Designing a minibinder against a DUF86 domain-containing protein

The target is a DUF86 domain-containing protein from a Dehalococcoidia bacterium.

Target sequence: MYNNQRDWRLRLSDIRDSAEKVLRYVQGMDFDTFSQDQRTIDAVIRNFEIIGEAARHVPDEFKSAHSHISWRETTRMRNRLIHGYFGVNVAIVWDTIVNDLPPLLSSIRELVESHPYTTDHN

Starting binder sequence: SIRRRIHRIMLRLMKELVKRLGGDVDPFARVVESSSGNPVDVLEDAFDYVMSVVNKAKSKVTDEDNKTLLSFKKAKRFLRRLEDDEDFERLV

Backbone model:
């Protein structure tokens, strides 16, 4: 489980890495291509789950200090996954990729850079 | 104000969608009442409940419902921007 295994600063890196993967997976696609590519849709869904889970483990105090990120929306990333396999539900996923994910990634990159994971020294 | 009008209309339309898809409106009202945060955070909490109803409703969800859901997302994003950006607010 999480409670004893990872520094929460690594959770910021998890959000960054998964957001970067999603944007890379859909690079060069339009909505029509995306909506017909079930393999890419599944990969996006998996990464939205990772983003939401990682964000849930970021401390509330940190979230309050960086409220320019919509942490509520980020922790609920997978709830935007409508399990319909009829193209209309995919439009909500696509809107998230195109309009919500790039600003999130930009903000998370800055946070990762300003809060590096520290290692103990002897 | 325009923000309060949009907020009120969005909550009303969300509640109507919950009803039409067979969801319980009492939990929707409790989510809205118990939400802590600014008005946009209340909309996000309400939207999360709506999505839980939508995900359970599956094939009952129509193309028009999905357009409405997308509209809620876009309006919520617009209101968040108004909250954070004085110059953008003057343009609307």
């Amino acid at each position: 489980m999480y409670n004893n295994q990872r520094d929460w600063r690594l959770r910021l890196s998890d959000i960054r890495d998964s957001a970067e993967k999603v944007l890379r997976y859909v690079q060069g696609m339009d909505f029509d291509t995306f909506s017909q590519d079930q393999r890419t849709i599944d990969a996006v869904i998996r990464n939205f789950e990772i983003i939401g889970e990682a964000a849930r483990h970021v401390p509330d105090e940190f979230k309050s200090a960086h409220s320019h990120i919509s942490w509520r929306e980020t922790t609920r990333m997978r709830n935007r996954l409508i399990h319909g396999y009829f193209g209309v539900n995919v439009a909500i996923v696509w809107d998230t990729i195109v309009n919500d994910l790039p600003p999130l990634l930009s903000s998370i990159r800055e946070l990762v850079e300003s809060h590096p994971y520290t290692t103990d020294h002897n | 104000s325009i923000r309060r009008r949009i907020h009120r209309i969005m909550l009303r339309l969300m509640k109507e969608l919950v009803k039409r898809l067979g969801g319980d409106v009492d939990p929707f009202a409790r989510v809205v009442e118990s939400s802590s945060g600014n008005p946009v955070d209340v909309l996000e909490d309400a939207f999360d409940y709506v999505m839980s109803v939508v995900n359970k409703a599956k094939s009952k969800v129509t193309d028009e419902d999905n357009k409405t859901l997308l509209s809620f997302k876009k309006a919520k994003r617009f209101l968040r921007r108004l909250e954070d950006d004085e110059d953008f607010e003057r343009l609307v």

Every structure and binding outcome here comes from computation rather than experiment.

What happens to binding when the starting binder takes the substitutions D41->E + L43->M? It is predicted to go up. In the binder's helix 3, E41 keeps the salt bridge that D41 makes with target R72, while position 43 has no lasting target contact in either form. Elsewhere, binder E44 gains a hydrogen bond to target S70, and binder M51 settles against target I92. The longer acid may let the helix sit more comfortably, but neither substitution is tested alone. This mutant becomes the template, the best design so far and the base for further changes.

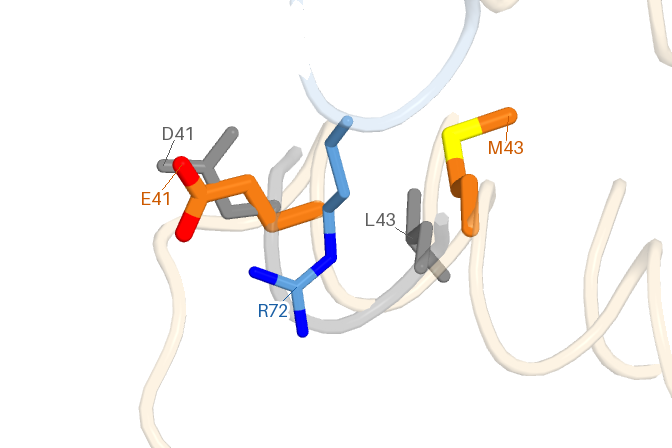
D41->E + L43->M with target R72, showing old side chains in gray, new ones in orange and target residues in blue. Dashes in these pictures mark polar contacts in a single prediction; some don't hold up in repeat predictions, and the text doesn't count them.

Does S52->T + K58->M + L70->K + R77->Y weaken binding? Yes, predicted binding falls sharply, and no reliable bound arrangement emerges. In the template's helix 4, R77 forms salt bridges with target D95 and D100, and L70 rests against target I92 and D95. Tyrosine gives up the charge, while lysine puts one beside a hydrophobic side chain. Either could hurt, as could changing binder S52 and K58, near target H83 and Y85. The template stays.

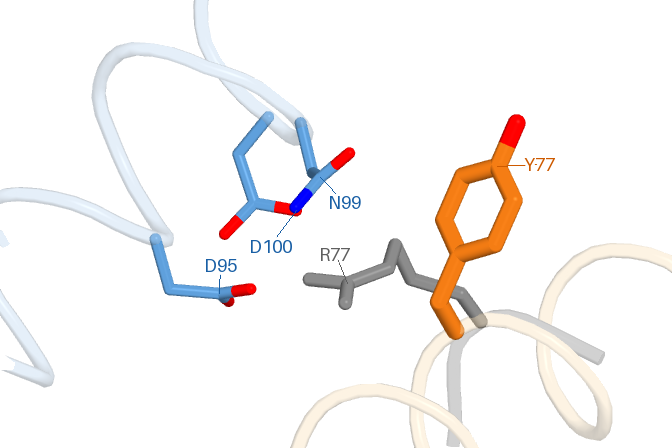
R77->Y with target D95, N99 and D100, the mutant overlaid on the template's pose.

Which binds more strongly, E41->G + K73->E or the template? The template, by a wide predicted margin, and the mutant cannot be placed with confidence. Glycine removes the side chain that pairs with target R72 and tends to loosen a helix. Binder K73, in helix 4, pairs with target D95 and D100, so a glutamate there would probably be repelled.

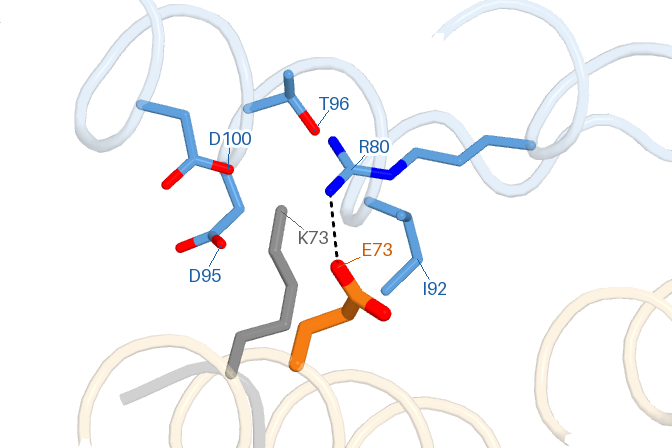
K73->E with target R80, I92, D95, T96 and D100.

How does binding respond to E44->A + R77->D? It is expected to drop steeply, with no convincing complex. Alanine cannot make the hydrogen bond from binder E44 to target S70. Aspartate at binder position 77 turns an attraction to target D95 and D100 into a likely repulsion, which seems the more disruptive change, though the effects are not separated.

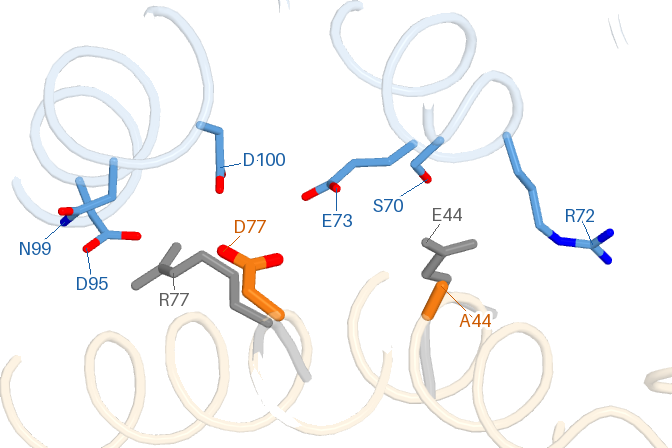
E44->A + R77->D overlaid on the template's pose, with target S70, R72, D95 and D100.

Does E41->Q + D45->N weaken binding? Yes, greatly in the prediction, which finds no dependable placement. In the template, both helix 3 acids pair with target R72, and D45 also pairs with target R76. The amides keep nearly the same shapes and can still form hydrogen bonds, so the result suggests that negative charge itself matters at one or both positions.

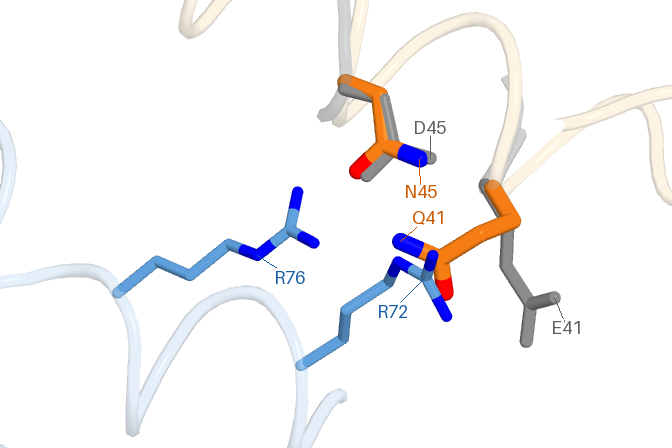
E41->Q + D45->N overlaid on the template's pose, with target R72 and R76.

Rank D45->Q + N66->D + R77->H + R80->S against the template: which binds more strongly? The template is predicted to be far stronger, and the mutant's position is uncertain. Glutamine and a mostly neutral histidine would forfeit salt bridges to the target's arginines and aspartates, respectively. In helix 4, binder R80 hydrogen-bonds to the backbone of target S67 and I69, probably beyond serine's reach, and binder N66 hydrogen-bonds to target N89. No single loss can be blamed.

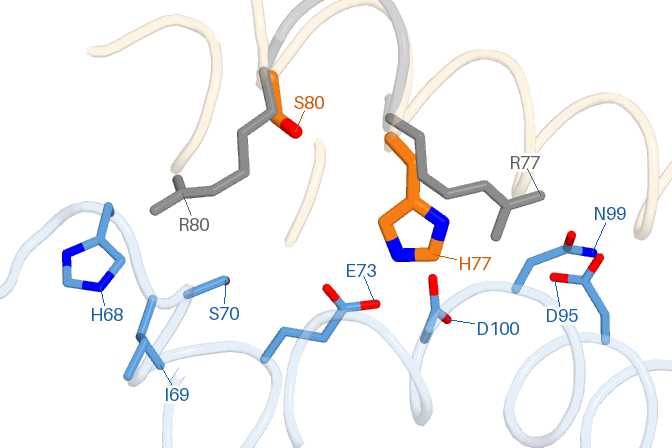
R80->S + R77->H overlaid on the template's pose, with target I69, S70, D95 and D100.

What happens to binding with F47->L + S52->T? It is predicted to go down a long way. In helix 3, binder F47 lies against target I92, whereas L47 meets target R80 instead, and binder M51 loses I92 as well. Binder T52 lacks the contact that serine has with target H83. Uncovering the hydrophobic I92 may be costly, although threonine, which suits helices poorly, could contribute.

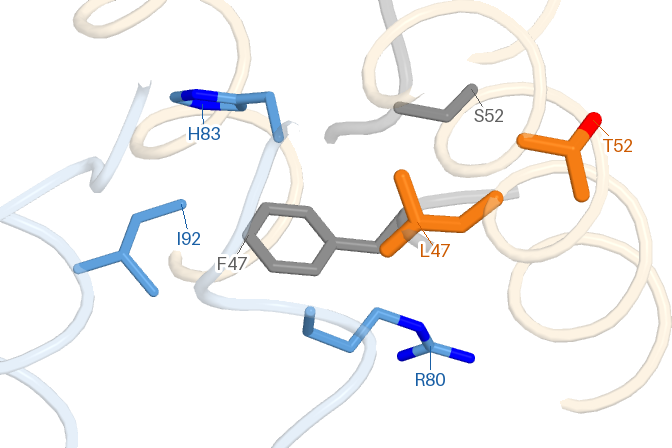
F47->L + S52->T with target R80, H83 and I92.

Does E41->I + M51->L + V54->I + N55->Q weaken binding? Yes, modelled binding is weaker. Along the binder's helix 3, I41 still touches target R72 but cannot form a salt bridge, and L51 trades target I92 for R80. Binder I54 picks up target V88, and Q55 stays against target H83. The new nonpolar contact apparently does not repay what is lost.

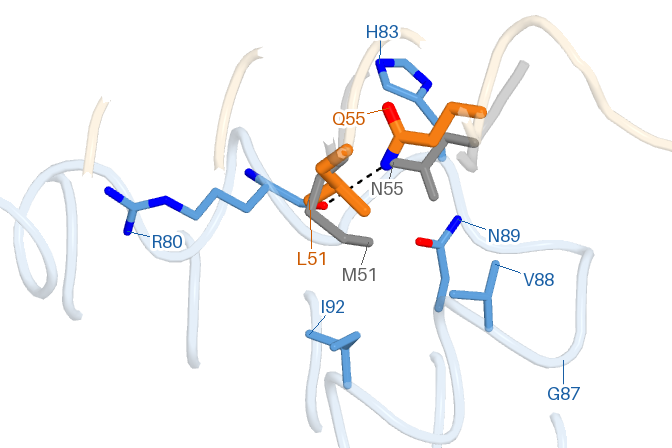
N55->Q + M51->L with target R80, H83, V88 and I92.

Which holds the target more tightly, D45->N + D48->F + L70->V + D84->Q or the template? The template, by a large computed margin. Binder N45 keeps only a hydrogen bond to target R76, and F48 lies along target R76, N79 and R80, so both helix 3 positions lose their salt bridges. Binder V70 meets target A91 in place of I92 and D95, and Q84 loses a faint contact with target H68. Aromatic bulk seems a poor replacement for charge pairing here.

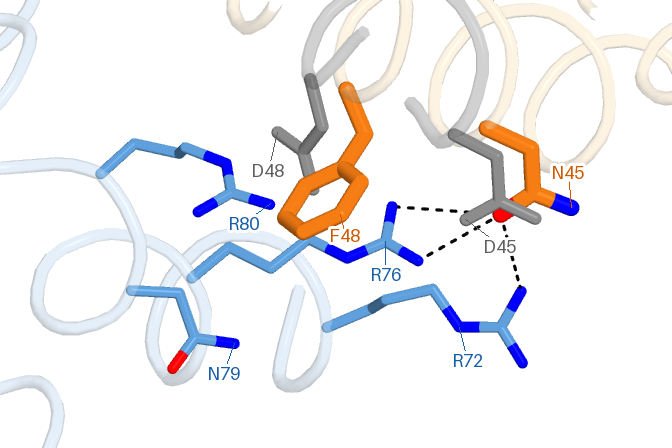
D48->F + D45->N with target R72, R76, N79 and R80.

What does D48->E + S52->N + V54->F + R77->Q do to binding? Predicted binding drops heavily, leaving no trustworthy complex. Binder position 48 keeps its charge, but Q77 cannot form the salt bridges that arginine makes with target D95 and D100. That is a plausible cause, though the larger side chains at binder positions 52 and 54 might also crowd the target near H83 and N89.

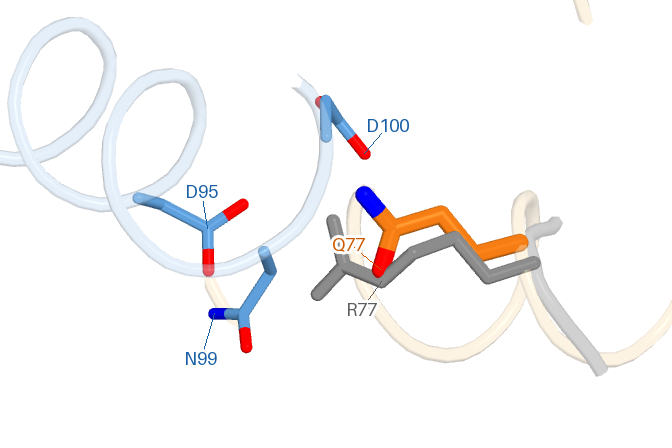
R77->Q overlaid on the template's pose, with target D95, N99 and D100.

Is binding weakened by E44->Q + F47->M + L70->D + R77->M? Yes, it is expected to be much weaker, and no clear binding mode appears. Binder D70 would put an acid beside target I92 and D95, just as M77 withdraws a positive charge from that area. Binder F47 also gives up the ring that covers target I92, and position 44 loses its charge near target R72, so several causes may add up.

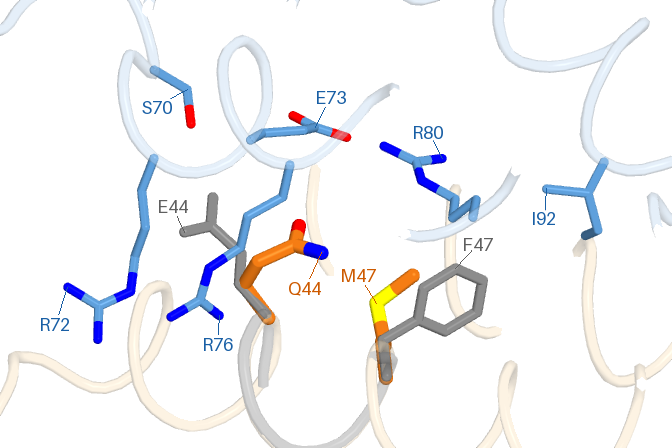
E44->Q + F47->M overlaid on the template's pose, with target S70, R72, E73 and I92.

Rank E41->N + F47->L against the template: which is stronger? The prediction favors the template. Binder N41 only grazes target R72, with no salt bridge. L47 again shifts from target I92 to R80, and binder M51 again loses I92. Seeing this in both mutants that carry L47 suggests that phenylalanine helps hold the hydrophobic contact together.

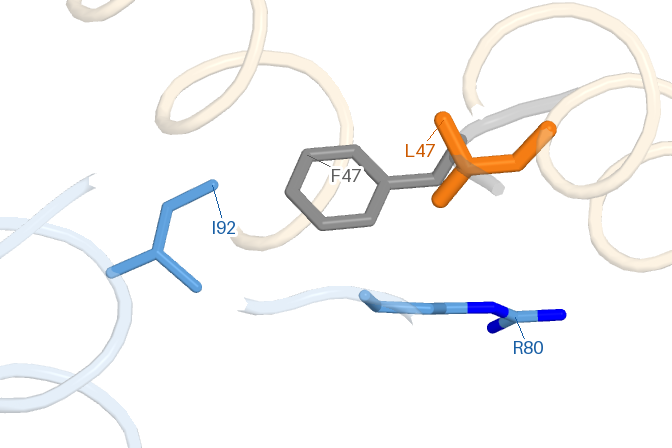
F47->L with target R80 and I92.

What happens to binding in the S36->E + E44->L + K73->R + D84->L mutant? It is predicted to rise. Binder L44 rests against target R72 and E73, removing an acid that sat close to the negative E73. Binder R73 keeps lysine's salt bridges to target D95 and D100 and its hydrogen bond to target T96, without the close approach to the positive target R80. Binder L84 makes fuller contact with target H68, while E36, in a binder loop, has no stable partner. Relief of repulsion and better packing may both help, though no substitution is isolated. This mutant becomes the template.

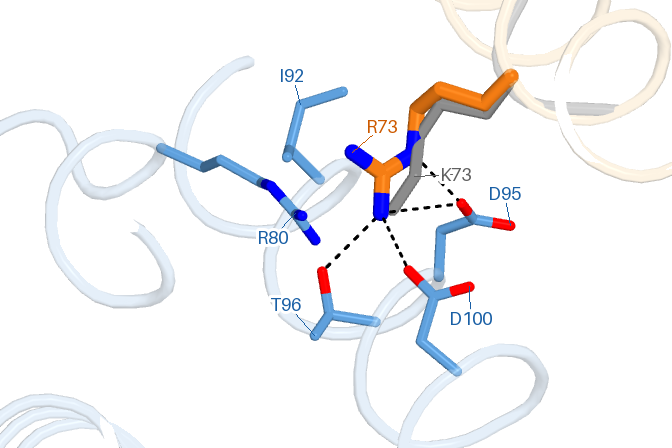
K73->R with target R80, I92, D95, T96 and D100.

Does D45->K + N66->A + L69->M + R73->H weaken binding? Yes, the predicted loss is large. Binder K45 faces target R72 with a like charge and hardly contacts it. Binder H73 hydrogen-bonds to target D95 and D100, but the salt bridges are gone. Binder A66 moves from target A91 to V88, and position 69 still only brushes target I92. Lost charge pairing on both helices is the likeliest explanation.

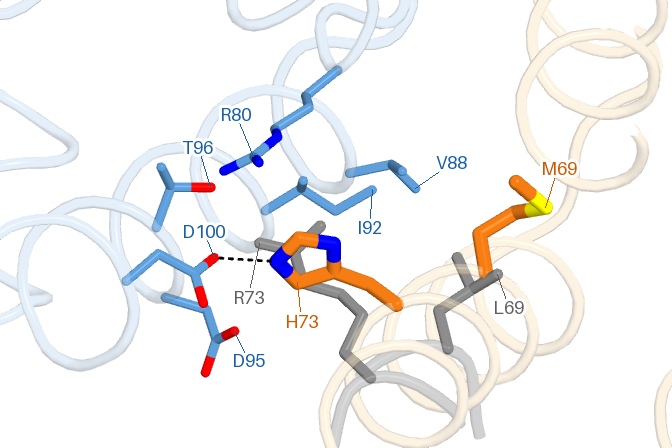
R73->H + L69->M with target R80, I92, D95 and D100.

Which binds more strongly, I2->L + V54->A + N55->Q + K58->Q or the template? The template is computed to be stronger. Binder positions 2, in helix 1, and 54 have no lasting target contact before or after. Binder Q55 gains a hydrogen bond to the backbone of target H83, and Q58, in a loop, meets target F86. These added contacts do not explain the decline.

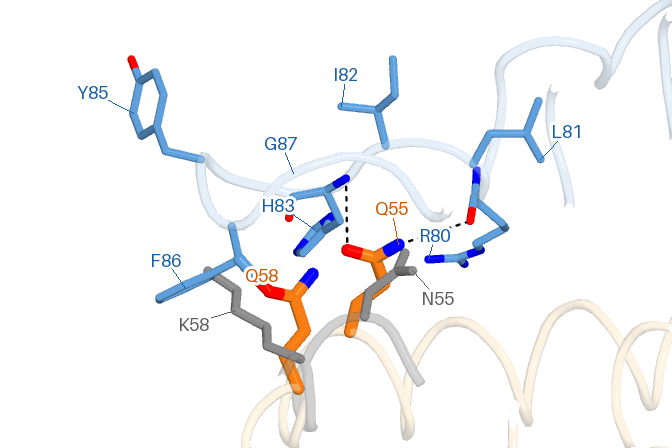
N55->Q + K58->Q with target L81, I82, H83 and F86.

How does binding change with L44->Q + M51->Q + R73->F + R77->K? It is predicted to fall steeply. Binder F73 still lies against target I92 and D95 but loses arginine's salt bridges and its hydrogen bond to target T96. Binder Q51 scarcely reaches target I92, and Q44 exchanges target E73 for R76. Binder K77 keeps its pairing with target D95 and D100, which apparently cannot make up for the rest.

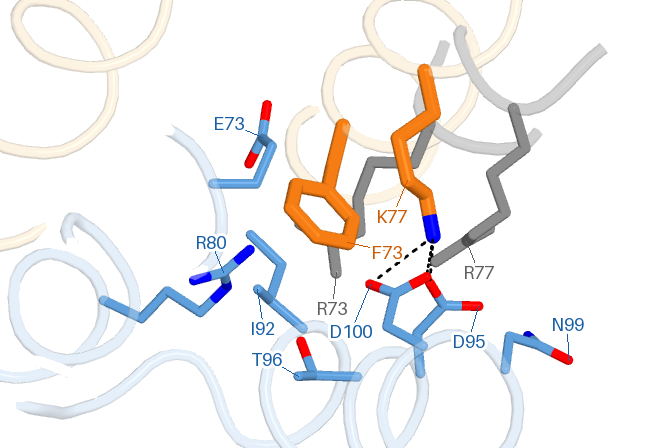
R73->F + R77->K with target I92, D95, T96 and D100.

Does M51->Y + K76->Y weaken binding? Yes, according to the prediction. Binder Y51 leans on target R80 instead of I92, as leucine does at this position. In helix 4, binder K76 has a salt bridge with target E73, which tyrosine merely skims. Either loss could account for the result, and the template is kept.

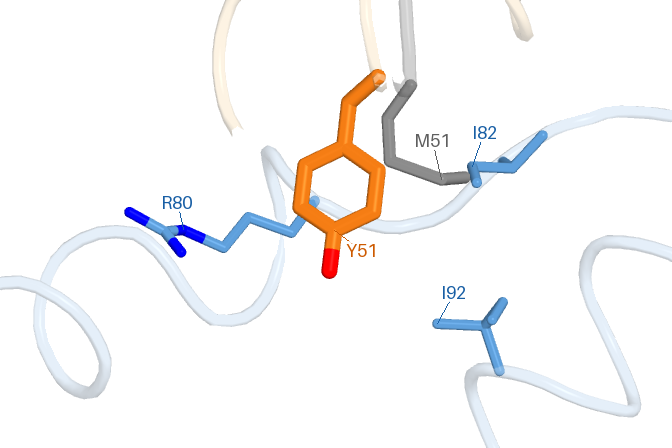
M51->Y with target R80, I82 and I92.

The best design overall carries S36->E + D41->E + L43->M + E44->L + K73->R + D84->L. It is predicted to bind more strongly than the start, with a confidently modelled interface.

Final binder sequence: SIRRRIHRIMLRLMKELVKRLGGDVDPFARVVESSEGNPVEVMLDAFDYVMSVVNKAKSKVTDEDNKTLLSFRKAKRFLRRLELDEDFERLV

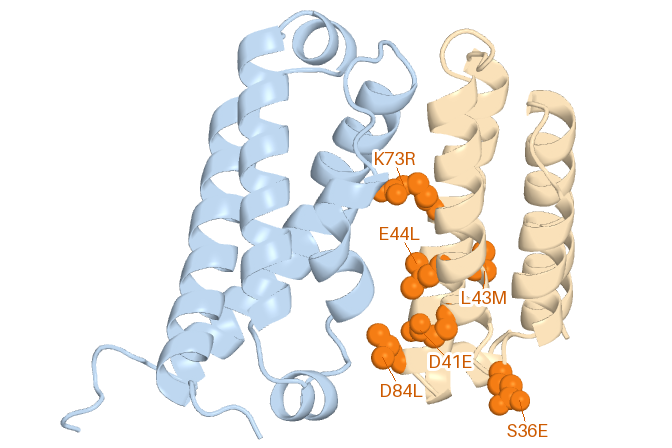
The whole final complex, with the target in pale blue, the binder in pale orange and side chains that differ from the start as orange spheres.

The predictions favor a binder that matches two oppositely charged areas of this target. On helix 3, that means acids at 41, 45 and 48, facing target R72 and R76. On helix 4, it means positive side chains at 73 and 77, both arginine in the best design, facing target D95 and D100. Binder K76 adds a pairing with target E73, and binder R80 reaches the target backbone around S67. Nonpolar side chains complete the fit: binder F47, M51 and L70 near target I92, L44 beside target R72 and E73, and L84 against target H68.

The predictions disfavor neutralizing or reversing the paired charges, putting a charge at binder position 70, and replacing F47 or M51 with side chains that leave target I92. Extra contacts with the target from H83 to V88 bring no net gain in the mutants that make them. Because every mutant combines substitutions, these preferences are firmer as a pattern than for any single residue.